Biochemist: Let's start with the surface this minibinder covers: a patch of strands rich in nonpolar side chains, edged by loops that carry charge. The target is the DUF4968 domain-containing protein from Leptospira. Here are the two chains.
Target sequence: MKLILINSISIILLFSTNKLYSQKISAEMESDRLIIKYENKIFKIKTLGNSITRYHAFGKKYIFELHINPSLGELIVFDTVKKTTEDSYLYTNYHITKDNLIIILLSSPHYTQDRIDGNRWSLYVNHKLLKKNLVVKDRISFDEEKNLIKIYDGEKLLLKLVKSENHIDVYTLTSES
Starting binder sequence: MSIREIAERILKKYEKELADPLKMLETAKKAVDEIIKEFSKQREPTKEDIHELAKTIIEYMGDNPAMIALLEALLEQ

Modelled complex:
Amino acid sequence: MKLILINSISIILLFSTNKLYSQKISAEMESDRLIIKYENKIFKIKTLGNSITRYHAFGKKYIFELHINPSLGELIVFDTVKKTTEDSYLYTNYHITKDNLIIILLSSPHYTQDRIDGNRWSLYVNHKLLKKNLVVKDRISFDEEKNLIKIYDGEKLLLKLVKSENHIDVYTLTSES
Amino acid sequence: MSIREIAERILKKYEKELADPLKMLETAKKAVDEIIKEFSKQREPTKEDIHELAKTIIEYMGDNPAMIALLEALLEQ
């Protein structure tokens, strides 16, 4: 219904609307740099990623998901107020909370004494390593409720993050430390 | 000598151990430490040097599990 109105009402309104939204962000890769165009300025960021998977607005920031390889991404966070980027994040999976905590899960190989025993995952929040050796066997997903973030491995609860004013508590349901 | 050149040499030095599942994690930590120590003989690594090292690890190792092990070892520096 609303899409039909966009087509019907007008090429002129769409051009006018596009002109108003021309101050939105755009981005492309140029060699090993992310080129961000925002408010008629160009920002060039050196990256580890080689292509843009997707990007989207998140509050006053733009989040760029860059591809490194099938098992590793790079996250670039552009602050539209400061007009700078944060130090990038390496991730296998990530979640950004409504209050802007950046939760990173990074998969790494794990070995017992004599063989590979699958992968173990590290949990980072805002660049700080909070937990290592999380056993993951399936797909990671996130569920956020106010000050509680649940992280699932398939249908099994892997861990909980409980936010307080100045602290994040991490609770695991396994005792494999 | 650039951190890339040092990294490529040391990663090649440990190529067999990085491919061995039993030695990979220990060797990844050793290799990163050795790269940083060797480069530090010339000057303190800058943020740019660390970025170049990470890029070298990614390009040299590709999808090898050792690539992630090396990058995590670097993050722990």
Which parts of the binder meet that patch?

Structural biologist: Three helices. On helix 2, Met24 and Leu25 lie against the target's Tyr111. On helix 3, Lys47 and Lys55 form salt bridges with the target's Asp87 and Asp32, while Ile58 covers its Leu48 and Ile68. Helix 4 crosses the target's Leu72, Leu90 and Leu106. Keep in mind that the structures and the verdicts are all computed; nobody has measured binding here.

Biochemist: The first candidate carries Leu25 to Met on helix 2 and Ile68 to Val on helix 4. Is it predicted to be an improvement on the starting design?

Structural biologist: No, it is predicted to be roughly equal, so the starting design stays the running best. Leu25 rests on the target's Tyr111, and Met25 has no steady contact. Val68 keeps Ile68's contact with Ser108 but loses Leu72. The contacts don't show why these losses cost so little.

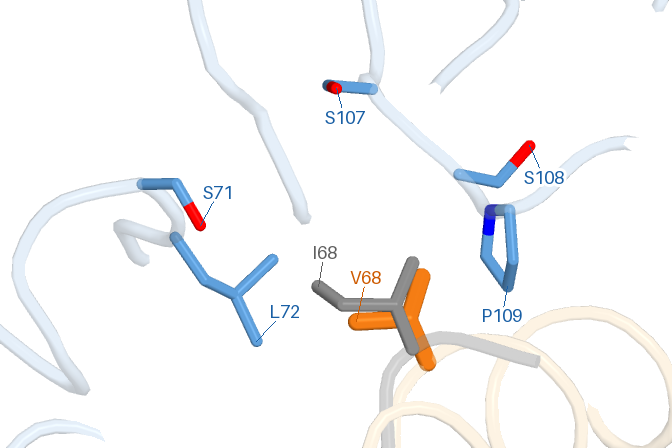
Ile68 to Val, with the old side chain in gray, the new one in orange and the target's Ser71, Leu72, Ser107, Ser108 and Pro109 in blue. The close-ups each come from a single predicted structure, whose polar contacts are dashed; the text follows the consensus of the predictions, so the two can differ.

Biochemist: Next is Leu22 to Ile, also on helix 2. Does it sacrifice predicted binding strength?

Structural biologist: No, predicted strength is preserved, and the running best is unchanged. Leu22 touches the target's Asp114; Ile22 touches nothing steadily. A nonpolar side chain beside an acid probably contributes little, so little is lost.

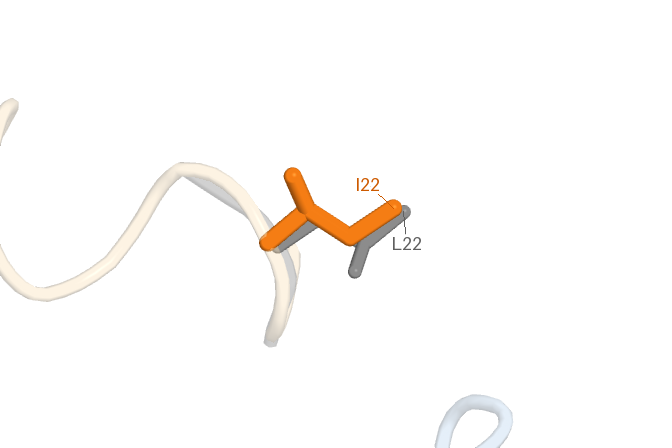
Leu22 to Ile, with the old binder laid onto the new pose and no target residue close enough to be drawn.

Biochemist: Now His51 to Phe on helix 3, together with Ala69 to Leu on helix 4. Gain, loss or neutral?

Structural biologist: A predicted gain, and a large one. Both mutations carry forward. Phe51 covers the same target residues as His51 did: Lys46, Thr47 and Leu48. Leu69 only brushes Ser108 and Pro109, where Ala69 had no steady contact, and Glu72 drops a hydrogen bond to Ser122. Phe is less polar than His, which may suit Leu48 better, but the pair was tried together and the credit can't be divided.

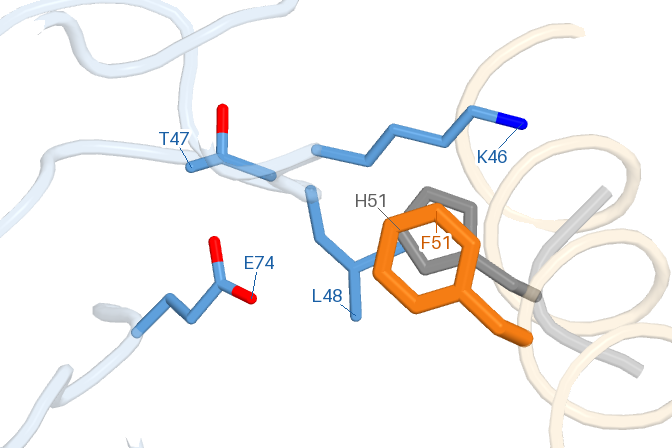
His51 to Phe beside the target's Lys46, Thr47, Leu48 and Glu74.

Biochemist: Ala54 to Lys, one helical turn further along helix 3. Is it expected to keep, gain or lose binding?

Structural biologist: It is likely to gain binding, by a plain margin, so Lys54 joins the running best. Ala54 and Lys54 both lie against the target's Leu48. Lysine's longer carbon chain can probably cover more of that leucine than a methyl group can.

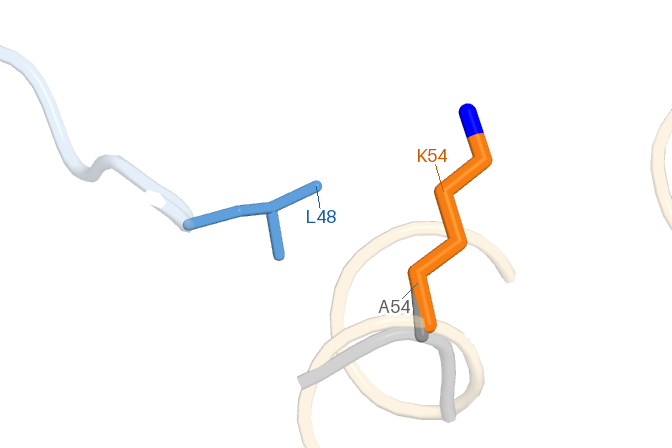
Ala54 to Lys beside the target's Leu48.

Biochemist: Back to position 51, with Phe51 to Leu. Is this candidate predicted to improve on the running best?

Structural biologist: No, it is predicted to be a step backward, and Phe51 stays. Leu51 still reaches the target's Lys46 and Leu48 but loses Thr47, and Pro21 lets go of Asp114. The likely reason is size: leucine is smaller than phenylalanine and lacks its flat ring.

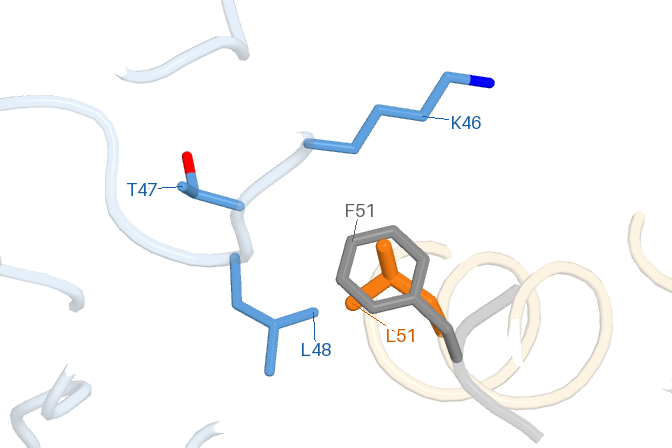
Phe51 to Leu beside the target's Lys46, Thr47 and Leu48.

Biochemist: Leu22 to Ile again, this time with Ile68 to Leu. Does the pair sacrifice predicted strength?

Structural biologist: No, predicted strength is preserved, and neither mutation is adopted. Ile22 merely grazes the target's Gln113, which Leu22 had pressed against. Leu68 keeps Ser108 and adds Leu72 and Pro109. Elsewhere, Pro65 trades Tyr111 for Pro109, and Glu72 leaves Leu106. The contacts don't explain why the additions fail to help.

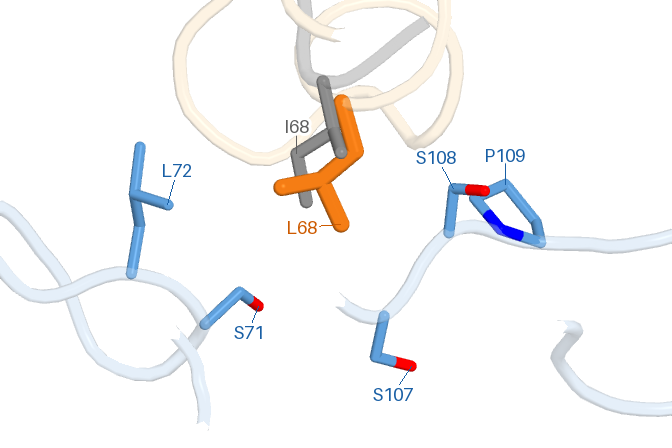
Ile68 to Leu beside the target's Ser71, Leu72, Ser107, Ser108 and Pro109.

Biochemist: Pro65 to Ala, at the start of helix 4. How would you label it: gain, loss or neutral?

Structural biologist: Neutral, by prediction, so Pro65 stays. Either side chain sits against the target's Tyr111. Both are small and nonpolar, which probably makes them interchangeable here.

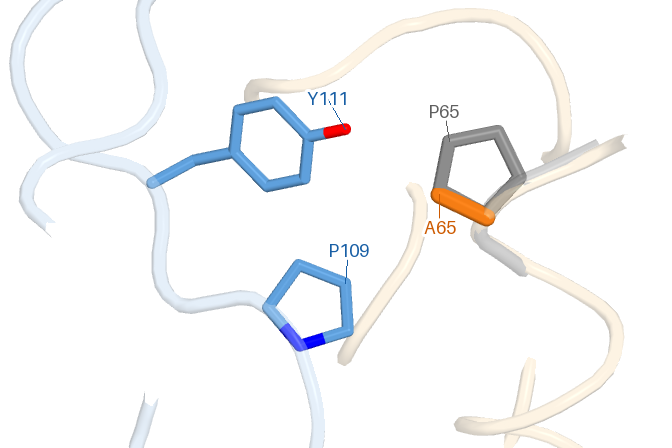
Pro65 to Ala beside the target's Pro109 and Tyr111.

Biochemist: Four mutations at once: Leu22 to Lys and Met24 to Arg on helix 2, Leu69 to Asn and Glu72 to Leu on helix 4. Should we expect binding to be kept, gained or lost?

Structural biologist: Likely gained, by a plain margin, and all four carry forward. The pose shifts too. Lys22 skims the target's Gln113 and Asp114, and Arg24 keeps Met24's place on Tyr111. The binder's Asn69 hydrogen-bonds to the target's own Asn69 and to Ser71, and it touches Leu72. Leu72 of the binder now meets the target's Leu90, whereas Glu72 had lain against Leu106 and hydrogen-bonded to Ser108. Polar beside polar and nonpolar beside nonpolar is a sensible match, but no single mutation can be credited.

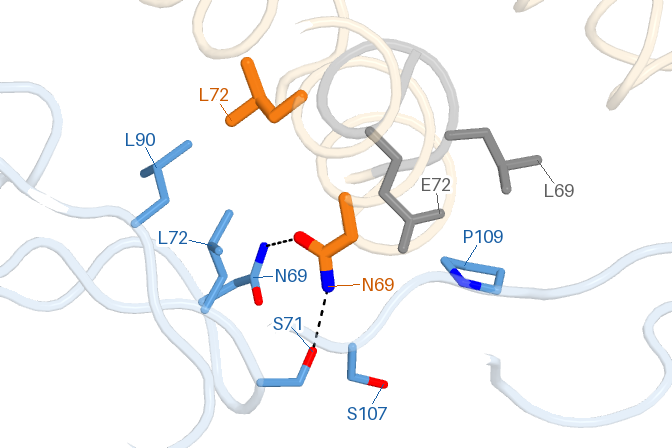
Leu69 to Asn and Glu72 to Leu, with the old binder laid onto the new pose, beside the target's Asn69, Ser71, Leu72, Leu90, Ser107 and Pro109.

Biochemist: Another four: Glu52 to Lys and Lys55 to Arg on helix 3, Leu70 to Arg and Leu72 to Met on helix 4. Is this predicted to improve on the running best?

Structural biologist: No, a step backward is predicted, and none is kept. Lys55 has a salt bridge with the target's Asp32 and a hydrogen bond to the backbone of Thr47; Arg55 has only loose contacts there. Arg70 gives up Leu70's hold on Tyr111, and Arg24 loses that tyrosine as well. Met72 keeps Leu90 and adds Leu72, while position 52 has no steady contact either way. The lost contacts may explain the drop, though not which mutation matters most.

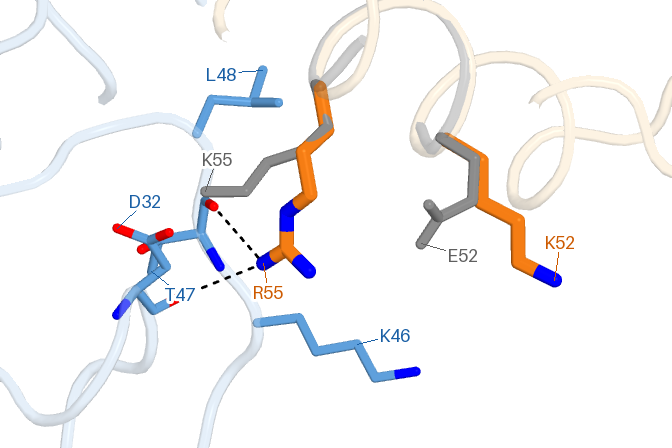
Lys55 to Arg and Glu52 to Lys beside the target's Asp32, Lys46, Thr47 and Leu48.

Biochemist: Leu25 to Thr on helix 2. Is predicted strength sacrificed?

Structural biologist: No, it is preserved, and Leu25 stays. Thr25 has only a light touch on the target's Tyr111, where Leu25 sat firmly. Leu70 picks up Pro109 and Glu76 picks up Tyr124, which may compensate.

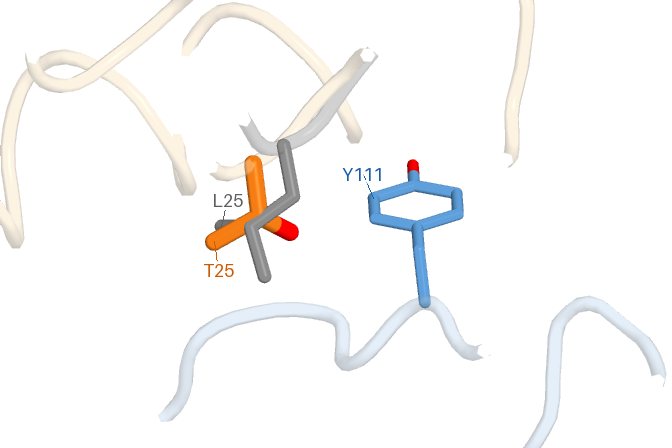
Leu25 to Thr beside the target's Tyr111.

Biochemist: Phe51 to Gln, Ile58 to Leu, Met67 to Val and Asn69 to Ala, all together. Gain, loss or neutral?

Structural biologist: A predicted loss, and a large one, so all four are dropped. The model no longer places the binder with confidence, so the new contacts can't be read. In the running best, Phe51 covers the target's Lys46, Thr47 and Leu48, Ile58 covers Leu48 and Ile68, and Asn69 holds Asn69 and Ser71. Met67 has no steady contact. Which change does the harm is unresolved.

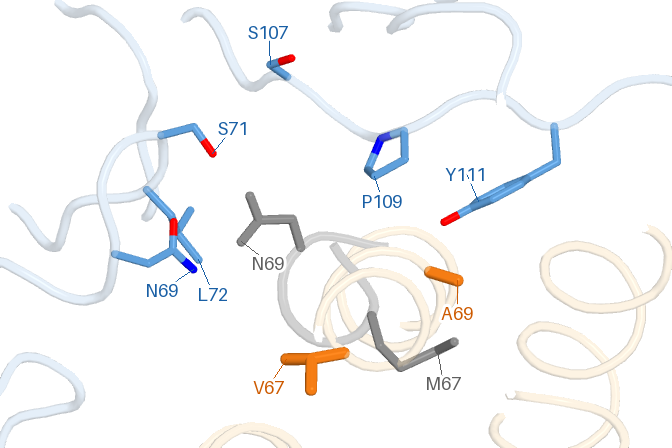
Asn69 to Ala and Met67 to Val, with the variant laid onto the earlier design's pose, beside the target's Asn69, Ser71, Leu72, Ser107, Pro109 and Tyr111.

Biochemist: Glu76 to Asp, near the end of helix 4. Is binding likely to be kept, gained or lost?

Structural biologist: Likely lost, and by a large margin, so Glu76 stays. It lies along the target's Leu90 and Leu106, while Asp76 has only marginal contact with them and with Tyr124. The charge is the same, so the shorter side chain is the probable cause.

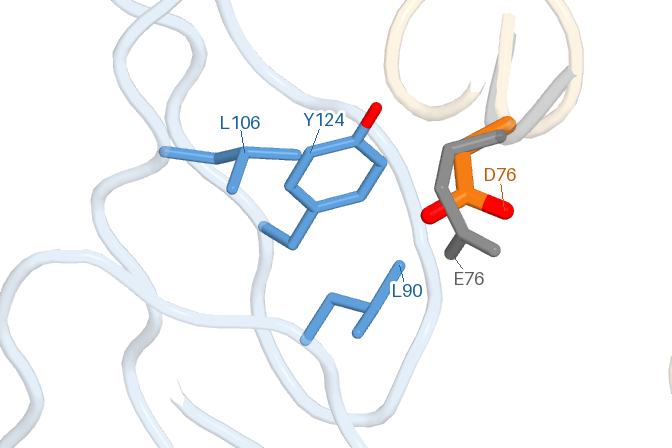
Glu76 to Asp beside the target's Leu90, Leu106 and Tyr124.

Biochemist: Pro21 to Ser on helix 2. Does the prediction make it an improvement?

Structural biologist: No, the two are predicted to be roughly equal, and Pro21 stays. Pro21 has only loose contacts, from the target's Tyr111 to Arg115, and Ser21 settles against Asp114. Leu25 loses Tyr111, while Glu76 gains Tyr124 and Gln77 gains Leu129. Those changes may cancel out.

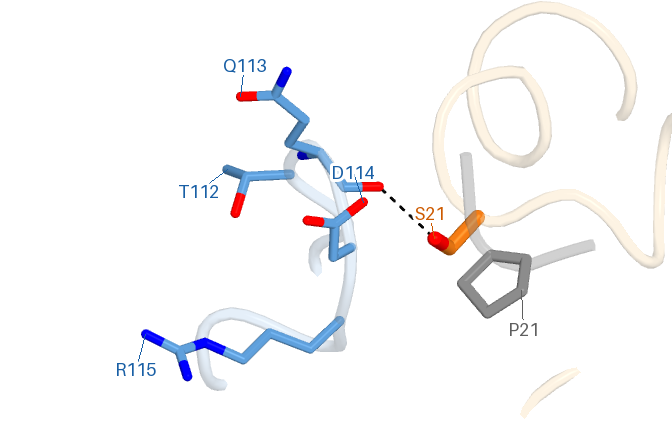
Pro21 to Ser beside the target's Thr112, Gln113, Asp114 and Arg115.

Biochemist: Glu76 to Tyr. Does this one sacrifice predicted strength?

Structural biologist: Yes, some predicted strength is sacrificed, and Glu76 stays. Tyr76 keeps the target's Leu106, meets Tyr124 and hydrogen-bonds to His127, but it loses Leu90. The new partners apparently don't make up for that loss.

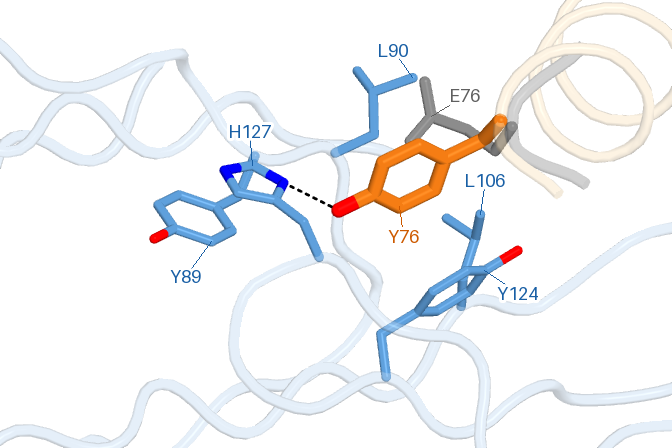
Glu76 to Tyr beside the target's Tyr89, Leu90, Leu106, Tyr124 and His127.

Biochemist: Lys54 to Leu with Pro65 to Asn. Gain, loss or neutral?

Structural biologist: Loss, by prediction, and a large one; both are rejected. Again the binder has no trustworthy placement, so there are no new contacts to interpret. Beforehand, Lys54 lies on the target's Leu48 and Pro65 on its Asn69. The pair can't tell us which replacement is at fault.

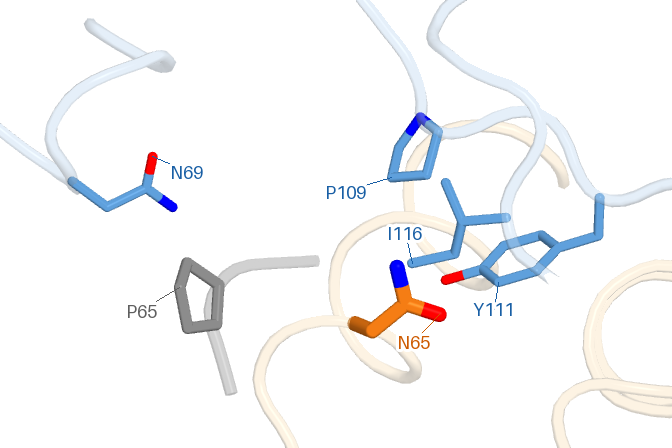
Pro65 to Asn, with the variant laid onto the earlier design's pose, beside the target's Asn69, Pro109, Tyr111 and Ile116.

Biochemist: Ala73 to Leu, in helix 4. Is it expected to keep, gain or lose binding?

Structural biologist: It is likely to lose binding, by a large margin, so Ala73 stays. Ala73 sits lightly near the target's Leu106, Ser108 and Tyr124. Leu73 presses on the first two, yet Leu25 loses Tyr111 and Glu76 loses Leu106. The bulkier side chain probably disturbs its neighbors' fit.

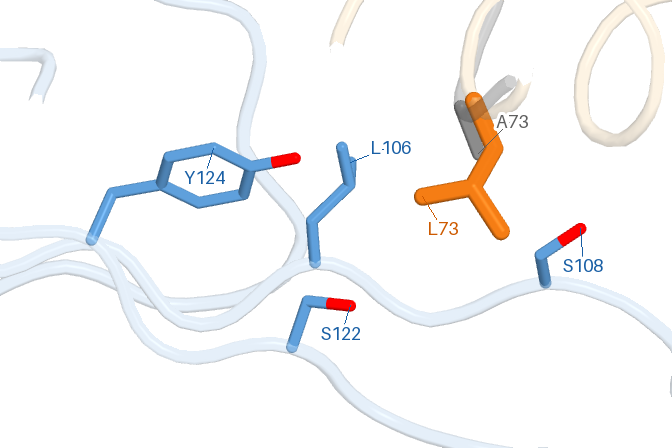
Ala73 to Leu beside the target's Leu106, Ser108, Ser122 and Tyr124.

Biochemist: Last, Leu25 to Phe, Lys47 to Arg, Ile58 to Val and Glu76 to Ala. Is this candidate predicted to be an improvement?

Structural biologist: No, a step backward is predicted, and none is adopted. Phe25 keeps the target's Tyr111, and Arg47 keeps the salt bridge with Asp87. Val58 has a weaker hold on Leu48 and Ile68, and Ala76 loses Leu90 and Leu106. Those two smaller side chains are the likelier weak points, but the mutations aren't separated.

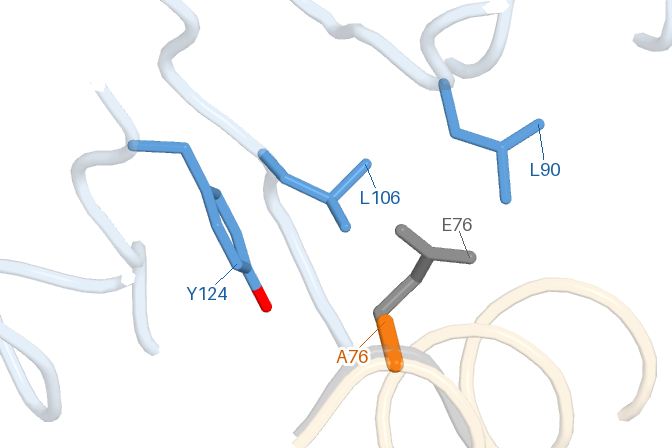
Glu76 to Ala beside the target's Leu90, Leu106 and Tyr124.

Biochemist: So which design finishes as the overall best?

Structural biologist: The one with Lys22, Arg24, Phe51, Lys54, Asn69 and Leu72. It is predicted to be far better than the starting design, with a confidently modelled interface.
Final binder sequence: MSIREIAERILKKYEKELADPKKRLETAKKAVDEIIKEFSKQREPTKEDIFELKKTIIEYMGDNPAMINLLLALLEQ

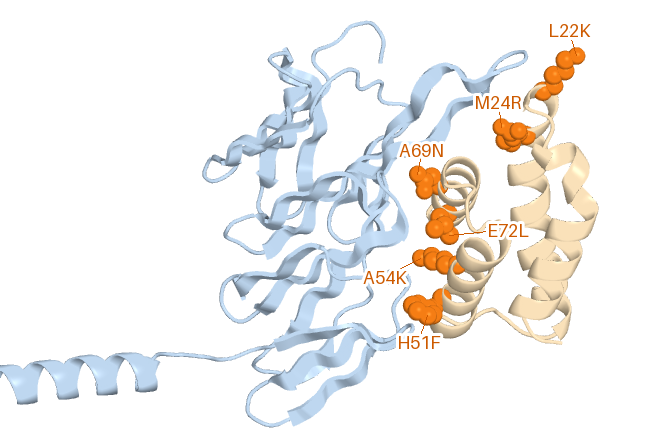
The whole final complex, with the target in pale blue, the binder in pale orange and the side chains that differ from the start as orange spheres.

Biochemist: What does this target want from a binder?

Structural biologist: On helix 3, the predictions favor a large aromatic at 51 over the target's Lys46, Thr47 and Leu48; Leu is worse there. They favor Lys over Ala at 54, against Leu48. Lys47 and Lys55 pair with the acids Asp87 and Asp32. Arg47 keeps its salt bridge and Arg55 doesn't, though both were tried only in groups. Ile58 fills the space over Leu48 and Ile68, and its replacements appear only in groups that lose.

On helix 4, the predictions favor Glu at 76, long enough to lie along Leu90 and Leu106. Asp and Tyr both do worse alone, and Ala does worse in a group. Keep position 73 small, since Leu there is costly. Asn69, facing the target's Asn69 and Ser71, and Leu72, facing Leu90, look well matched, but they arrived together with two other changes.

Helix 2 is more forgiving. Pro21 to Ser, Leu22 to Ile and Leu25 to Thr each make little predicted difference, so the predictions favor spending design effort on helices 3 and 4 first.